Substitutions in a minibinder against peptide chain release factor 2

The target is peptide chain release factor 2 from Chlamydiota.

Target sequence: MKKDKMHKFFDDKAMIIDNLRSIKSNLEEIEEISLFDPDETLYNEILSLIDDAKASDTSSALAEIIQKAKVIETALDSWFAKEGIETLELSWPEF

Starting binder sequence: PNLAGLTEEEIEYLVDQFRNNPDGRDPYDYFRYILYDLFGKDDLSDDEIDILYNDFIAFLEELDN

Computed backbone of the complex, before any changes:
């Protein structure tokens, strides 16, 4: 039981970091990024979330990161849908 | 801990990943990824990582015997 919880934590953390990096990479590939993210607000937040996730040692901290990341993901998927691009629809761990 | 700076839980996770869940990455690169990104050990020098990696591989080989 304790061993399974610890492995789940690291597996969830790995999934969260991978998802955050996927969002970051997709932001970097937008040709007219100034139309979507004119002040780089979302880009700078995703960078901060990656750092926060690496530093996280509790499920509660990771859960907060997920909620903030989902806001960015939703905005990005909405943009992609308007452009006819396949949406990310990332899978996030549940706590 | 025998592996300097790693908790028992961190060591157990490493063993699980290397024995039960190979992902096809270079073992050294995967070890660095886990330490830096999952364990938050990103202030370790390359020399310190090399020492930990070799100690971990030796530890892992002992468990297989």
């Amino acid at each position: 039981m304790k061993k399974d919880k610890m492995h789940k934590f690291f597996d969830d953390k790995a999934m969260i970091i991978d998802n955050l990096r996927s969002i970051k990479s997709n932001l970097e590939e937008i040709e007219e990024i100034s139309l979507f993210d004119p002040d780089e607000t979302l880009y700078n937040e995703i960078l901060s979330l990656i750092d926060d996730a690496k530093a996280s040692d509790t499920s509660s901290a990771l859960a907060e990161i997920i909620q903030k990341a989902k806001v960015i993901e939703t905005a990005l998927d909405s943009w992609f849908a308007k452009e006819g691009i396949e949406t990310l629809e990332l899978s996030w761990p549940e706590f | 801990p025998n592996l300097a700076g790693l908790t028992e839980e961190e060591i157990e996770y490493l063993v699980d990943q290397f024995r039960n869940n190979p992902d096809g990455r270079d073992p050294y690169d995967y070890f660095r990824y886990i330490l830096y990104d999952l364990f938050g050990k990103d202030d370790l020098s390359d020399d310190e990582i090399d020492i930990l990696y070799n100690d971990f591989i030796a530890f892992l080989e002992e468990l297989d015997n």

All structures and effects on binding here are computed rather than measured, and they may be mistaken.

The first mutant changes tyrosine 33 to phenylalanine in the binder's second helix, and it is predicted to stabilize the complex. Tyr33 only grazes target Ala14, Asp18 and Arg21, whereas Phe33 settles against Ala14. Without its hydroxyl, the ring may fit more easily over this small nonpolar side chain. Elsewhere, binder Gln17 gains a hydrogen bond to target Asp11, and binder Glu9 loses its salt bridge to target Lys2. This mutant becomes the incumbent, the design on which further substitutions are made and judged.

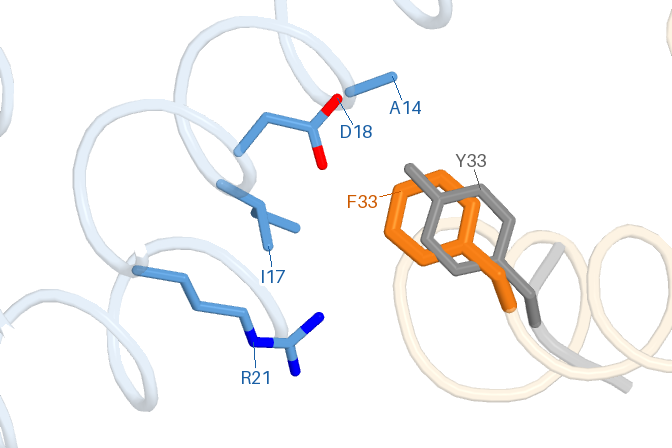
Tyrosine 33 to phenylalanine, with the old side chain in gray, the new one in orange, and target Ala14, Ile17, Asp18 and Arg21 in blue. Throughout, dashed lines are the polar contacts of just the one model drawn; the text follows the consensus of the predictions, so the two can differ.

Changing leucine 38 to valine, also in the second helix, leaves predicted stability about the same. Both residues touch target Ala14 and make a backbone hydrogen bond to target Lys13, but valine rests against Phe10 in place of Lys13. Binder Phe33, Asp37 and Asp42 pick up contacts with target Asp18, Ile17 and Lys54, respectively, to no clear net benefit. The incumbent keeps Leu38.

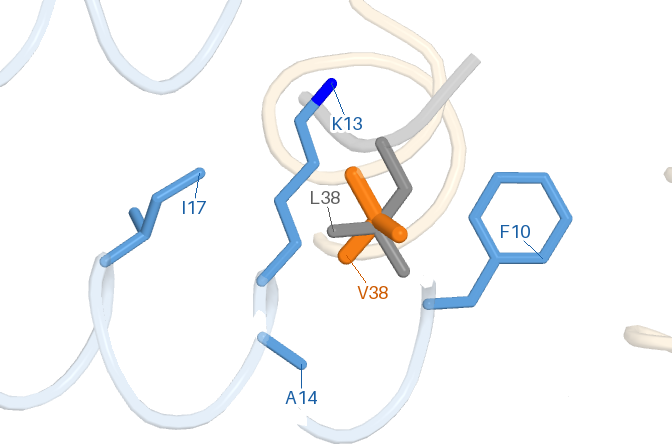
Leucine 38 to valine, beside target Phe10, Lys13, Ala14 and Ile17.

The next mutant combines glutamate 9 to leucine and tyrosine 13 to phenylalanine in the first helix with leucine 38 to lysine. It is predicted to destabilize the complex greatly and is set aside. The binder docks differently, with Leu9 against target Met6, Phe9, Phe10 and Asp57. Binder Phe13 still meets target His7 and Phe10 but lacks tyrosine's hydrogen bond to target Asp11, which now pairs with binder Lys38. A charge at a formerly nonpolar contact could encourage this rearrangement, though no substitution is tested separately here.

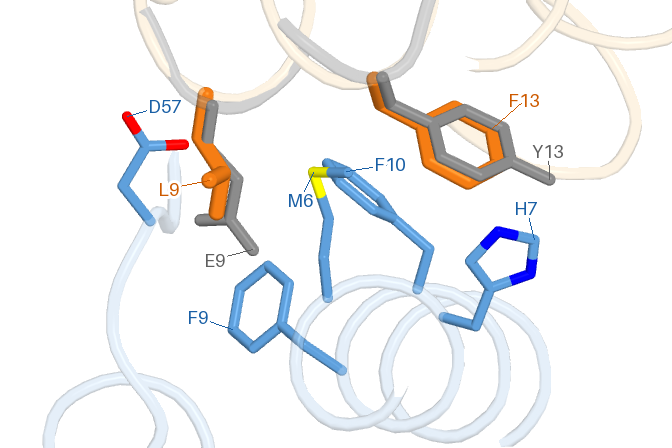
Tyrosine 13 to phenylalanine and glutamate 9 to leucine, with the earlier binder overlaid on the mutant's pose, near target Met6, His7, Phe9, Phe10 and Asp57.

Together, glutamate 9 to lysine, aspartate 37 to leucine and leucine 38 to isoleucine are predicted to destabilize the complex severely. The mutant cannot be placed reliably on the target, so its contacts are unknown. In the incumbent, which stays, Asp37 forms salt bridges with target Arg21 and Lys54. Removing acids and adding a lysine may suit this lysine-rich site poorly, but the individual effects cannot be separated.

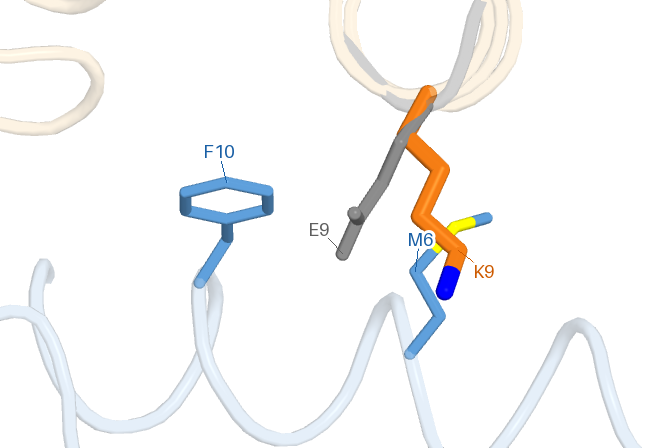
Glutamate 9 to lysine, overlaid on the earlier design's pose beside target Met6 and Phe10.

A mutant carrying glutamate 12 to aspartate, leucine 38 to valine and glycine 40 to serine is predicted to stabilize the complex. Binder position 12, in the first helix, remains at the fringe near target His7. Val38 again lies on target Phe10 and Ala14, with the same neighboring gains as before. In the loop after the second helix, Ser40 hydrogen bonds to the backbone of target Lys54, where glycine makes no lasting contact. Since valine alone is neutral, this bond is a plausible source of the gain, although Asp12 or the combination could also matter. All three substitutions enter the incumbent.

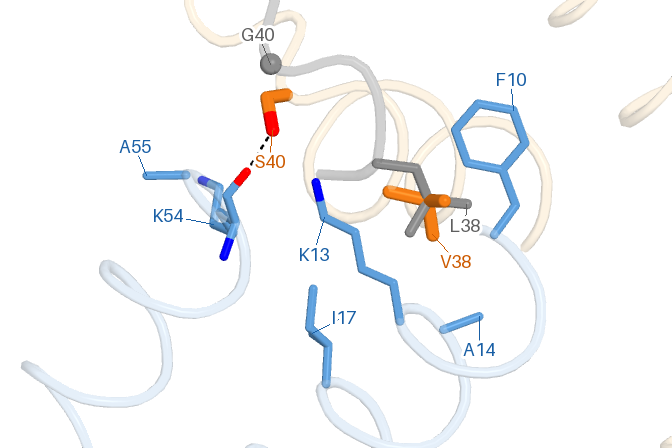
Leucine 38 to valine and glycine 40 to serine, with target Phe10, Lys13, Ala14 and Lys54 among the residues drawn.

Shortening glutamine 17 to asparagine in the binder's first helix is predicted to destabilize the complex. Gln17 hydrogen bonds to target Asp11, while Asn17 hardly reaches it. The amide is the same, so the missing methylene probably leaves it too far from its partner. Gln17 is retained.

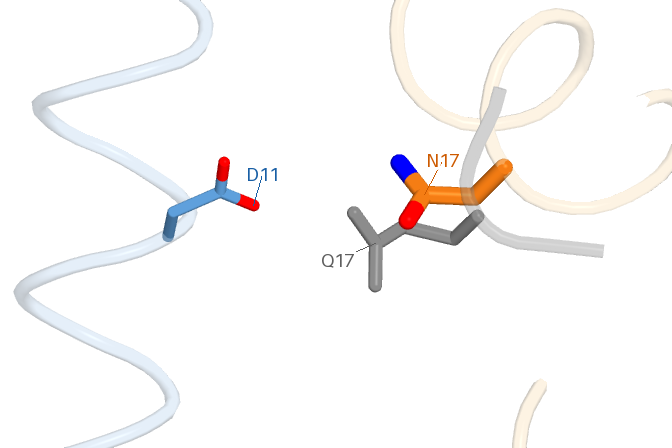
Glutamine 17 to asparagine, next to target Asp11.

Aspartate 37 to tyrosine, in the second helix, is predicted to stabilize the complex. The salt bridges from Asp37 to target Arg21 and Lys54 give way to a ring lying against target Ile17 and Arg21. Binder Phe33 now also reaches Arg21, binder Tyr36 leans on target Lys54, and binder Ser40 hydrogen bonds to target Lys13. Arginine offers a flat surface as well as a charge, and covering it and the nearby isoleucine may be worth more than exposed ion pairs. Tyr37 is carried forward.

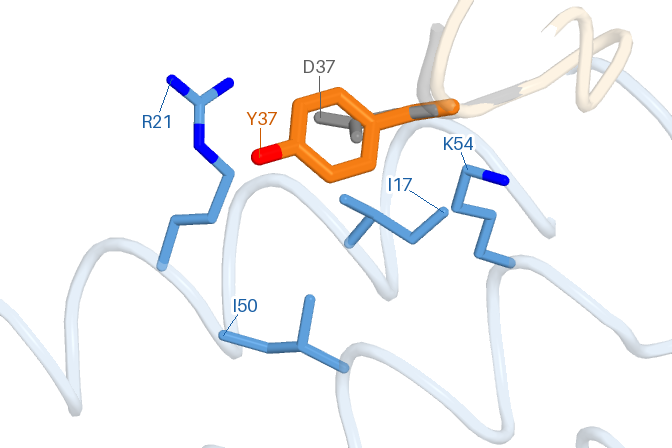
Aspartate 37 to tyrosine, among target Ile17, Arg21, Ile50 and Lys54.

Tyrosine 30 to leucine in the second helix, joined by aspartate 46 to glutamate and aspartate 64 to asparagine in the third, is predicted to destabilize the complex. None of these positions touches the target consistently before or after, so the contacts do not explain the loss. The incumbent is unchanged.

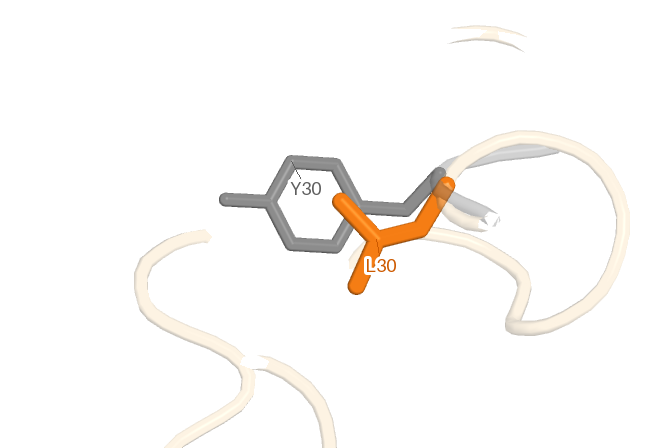
Tyrosine 30 to leucine, with no target residue near enough to draw.

On its own, glutamate 9 to valine is predicted to destabilize the complex sharply. Binder Glu9 lies against target Met6, and the mutant has no dependable placement. That modest contact hardly accounts for so large an effect. Valine's low helix propensity or the loss of negative charge near the target's N-terminal lysines may contribute. Glu9 stays.

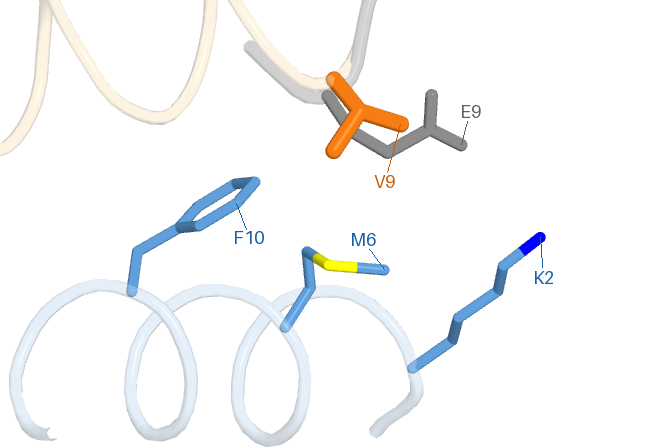
Glutamate 9 to valine, superimposed on the earlier design's pose near target Lys2, Met6 and Phe10.

In the loop after the second helix, aspartate 42 to proline is predicted to destabilize the complex. Asp42 forms a salt bridge with target Lys54, whereas proline makes no persistent contact. Binder Tyr36 gains a hydrogen bond to that lysine, apparently too little to compensate, and proline may also constrain the loop. The substitution is dropped.

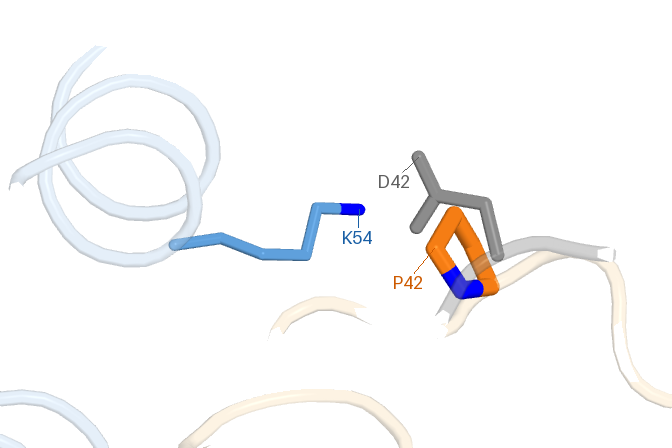
Aspartate 42 to proline, beside target Lys54.

Asparagine 2 to aspartate is predicted to make little difference to stability. Neither residue engages the target from the binder's N-terminal loop, so the added charge has no evident partner there. The incumbent keeps Asn2.

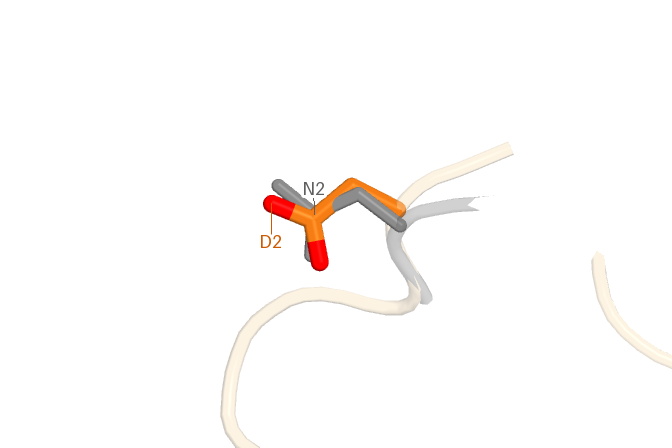
Asparagine 2 to aspartate, with no target residue within drawing distance.

Combining aspartate 12 to threonine, phenylalanine 33 to valine and tyrosine 37 to glutamine is predicted to destabilize the complex greatly. No trustworthy binding arrangement emerges, and the incumbent stands. There, Asp12 touches target Lys3, while Phe33 and Tyr37 together cover target Ala14, Ile17, Asp18 and Arg21. Losing both rings probably strips much of that cover, though the share of each substitution is unknown.

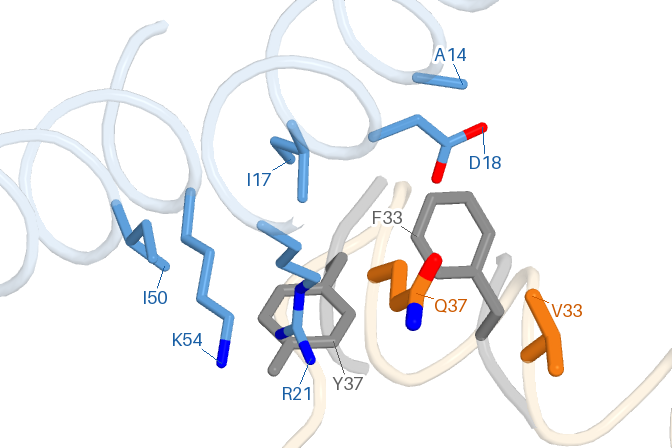
Tyrosine 37 to glutamine and phenylalanine 33 to valine, with target Ala14, Ile17, Asp18, Arg21, Ile50 and Lys54.

Another mutant brings together tyrosine 13 to valine, aspartate 16 to glutamine and tyrosine 37 to tryptophan, and it is predicted to destabilize the complex heavily. Its position on the target is uncertain. The substitutions alter both contact helices, since binder Tyr13 and Asp16 normally meet target His7 and binder Tyr37 meets target Ile17 and Arg21. Tryptophan therefore cannot be judged by itself, and none of the three is kept.

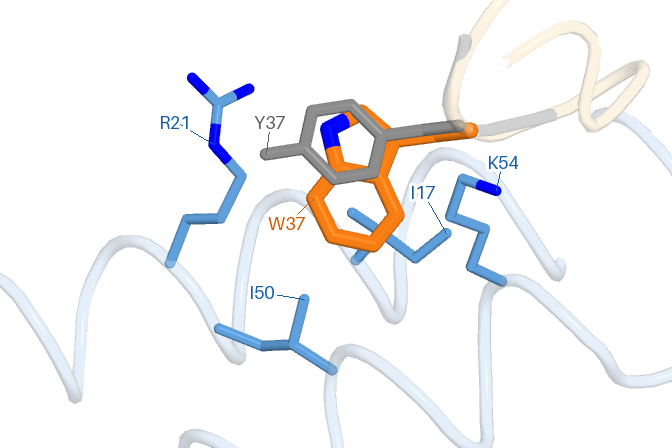
Tyrosine 37 to tryptophan, laid onto the earlier design's pose by target Ile17, Arg21, Ile50 and Lys54.

Tyrosine 13 to methionine alone is predicted to destabilize the complex strongly. Binder Tyr13 sets its ring against target His7 and Phe10 and hydrogen bonds to target Asp11. With methionine, no convincing docked structure is found. A flexible nonpolar chain supplies neither the flat ring nor the hydroxyl, and either loss could matter. Tyr13 remains.

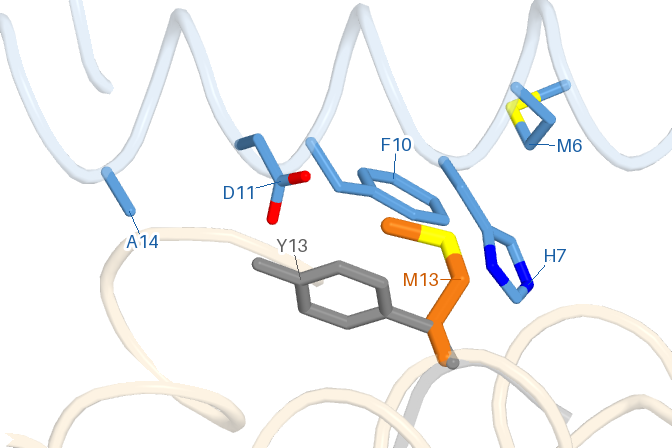
Tyrosine 13 to methionine, overlaid on the earlier design's pose with target Met6, His7, Phe10, Asp11 and Ala14.

With glutamine 17 to lysine, the complex is predicted to be about as stable as before. A salt bridge to target Asp11 replaces the hydrogen bond. Taken with the asparagine result, this suggests that reaching Asp11 matters more than carrying a charge. The incumbent retains glutamine.

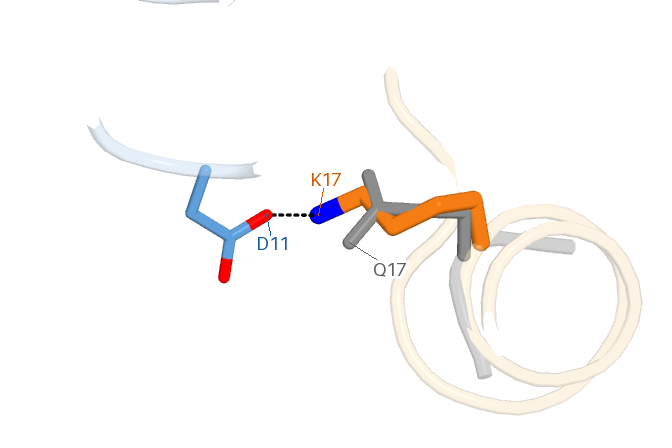
Glutamine 17 to lysine, next to target Asp11.

Leucine 35 to valine, in the second helix, is predicted neither to stabilize nor to destabilize the complex appreciably. Neither side chain makes a sustained target contact, and the binder seems to tolerate the smaller one. Leu35 is kept.

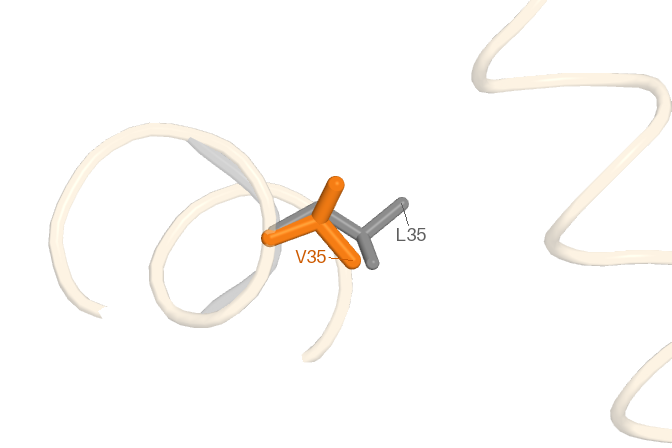
Leucine 35 to valine, with no target residue close enough to show.

Changing glutamate 9 to arginine is predicted to destabilize the complex severely. Glutamate's contact with target Met6 gives way to a binder with no well-defined placement. Arginine is long and favors helices, so valine's shape cannot be the whole explanation at this position. Loss of the negative charge is common to every replacement tried and is a likelier cause, although the incumbent shows no salt bridge here. Glu9 again stays.

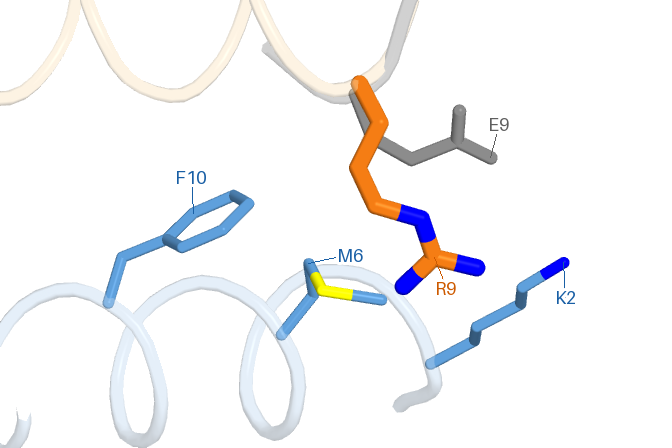
Glutamate 9 to arginine, superimposed on the earlier design's pose near target Lys2, Met6 and Phe10.

Phenylalanine 39 to glycine, at the end of the second helix, is predicted to destabilize the complex greatly. Binder Phe39 presses against target Phe10, and without it the binder cannot be docked with confidence. Glycine removes the aromatic contact and may loosen the helix as well. The mutant is discarded.

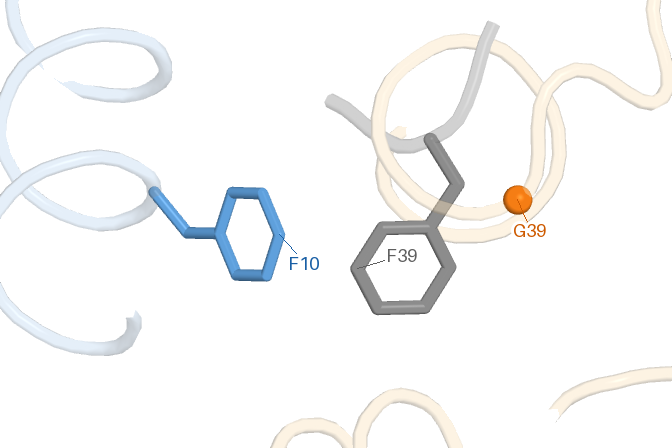
Phenylalanine 39 to glycine, beside target Phe10.

The best design overall carries glutamate 12 to aspartate, tyrosine 33 to phenylalanine, aspartate 37 to tyrosine, leucine 38 to valine and glycine 40 to serine. It is predicted to form a far more stable complex than the starting binder, and its interface is modelled with confidence.

Final binder sequence: PNLAGLTEEEIDYLVDQFRNNPDGRDPYDYFRFILYYVFSKDDLSDDEIDILYNDFIAFLEELDN

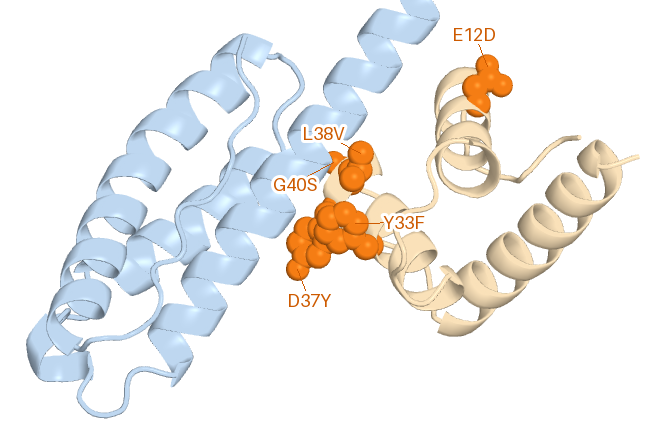
The whole final complex, with the target in pale blue, the binder in pale orange and the side chains that differ from the start as orange spheres.

The predictions favor a binder that lays aromatic rings along the target helix running through His7, Phe10, Ala14, Ile17 and Arg21. Binder Tyr13 and Phe39 meet target Phe10, with the tyrosine also bonding to target Asp11. Farther along, phenylalanine is preferred to tyrosine at binder position 33, and tyrosine to aspartate at 37, even at the cost of salt bridges. Between these groups, binder position 38 accepts nonpolar leucine or valine.

Around this core, the favored binder residues are polar: glutamate at 9, a donor long enough to reach target Asp11 at 17 (glutamine or lysine), and aspartate at 42 for target Lys54. Serine at binder position 40 adds hydrogen bonds to target Lys13 and the Lys54 backbone, though its benefit is seen only in combination. The predictions argue against removing the acid at binder position 9, stripping the rings from 13 or 39, shortening 17, or putting proline at 42.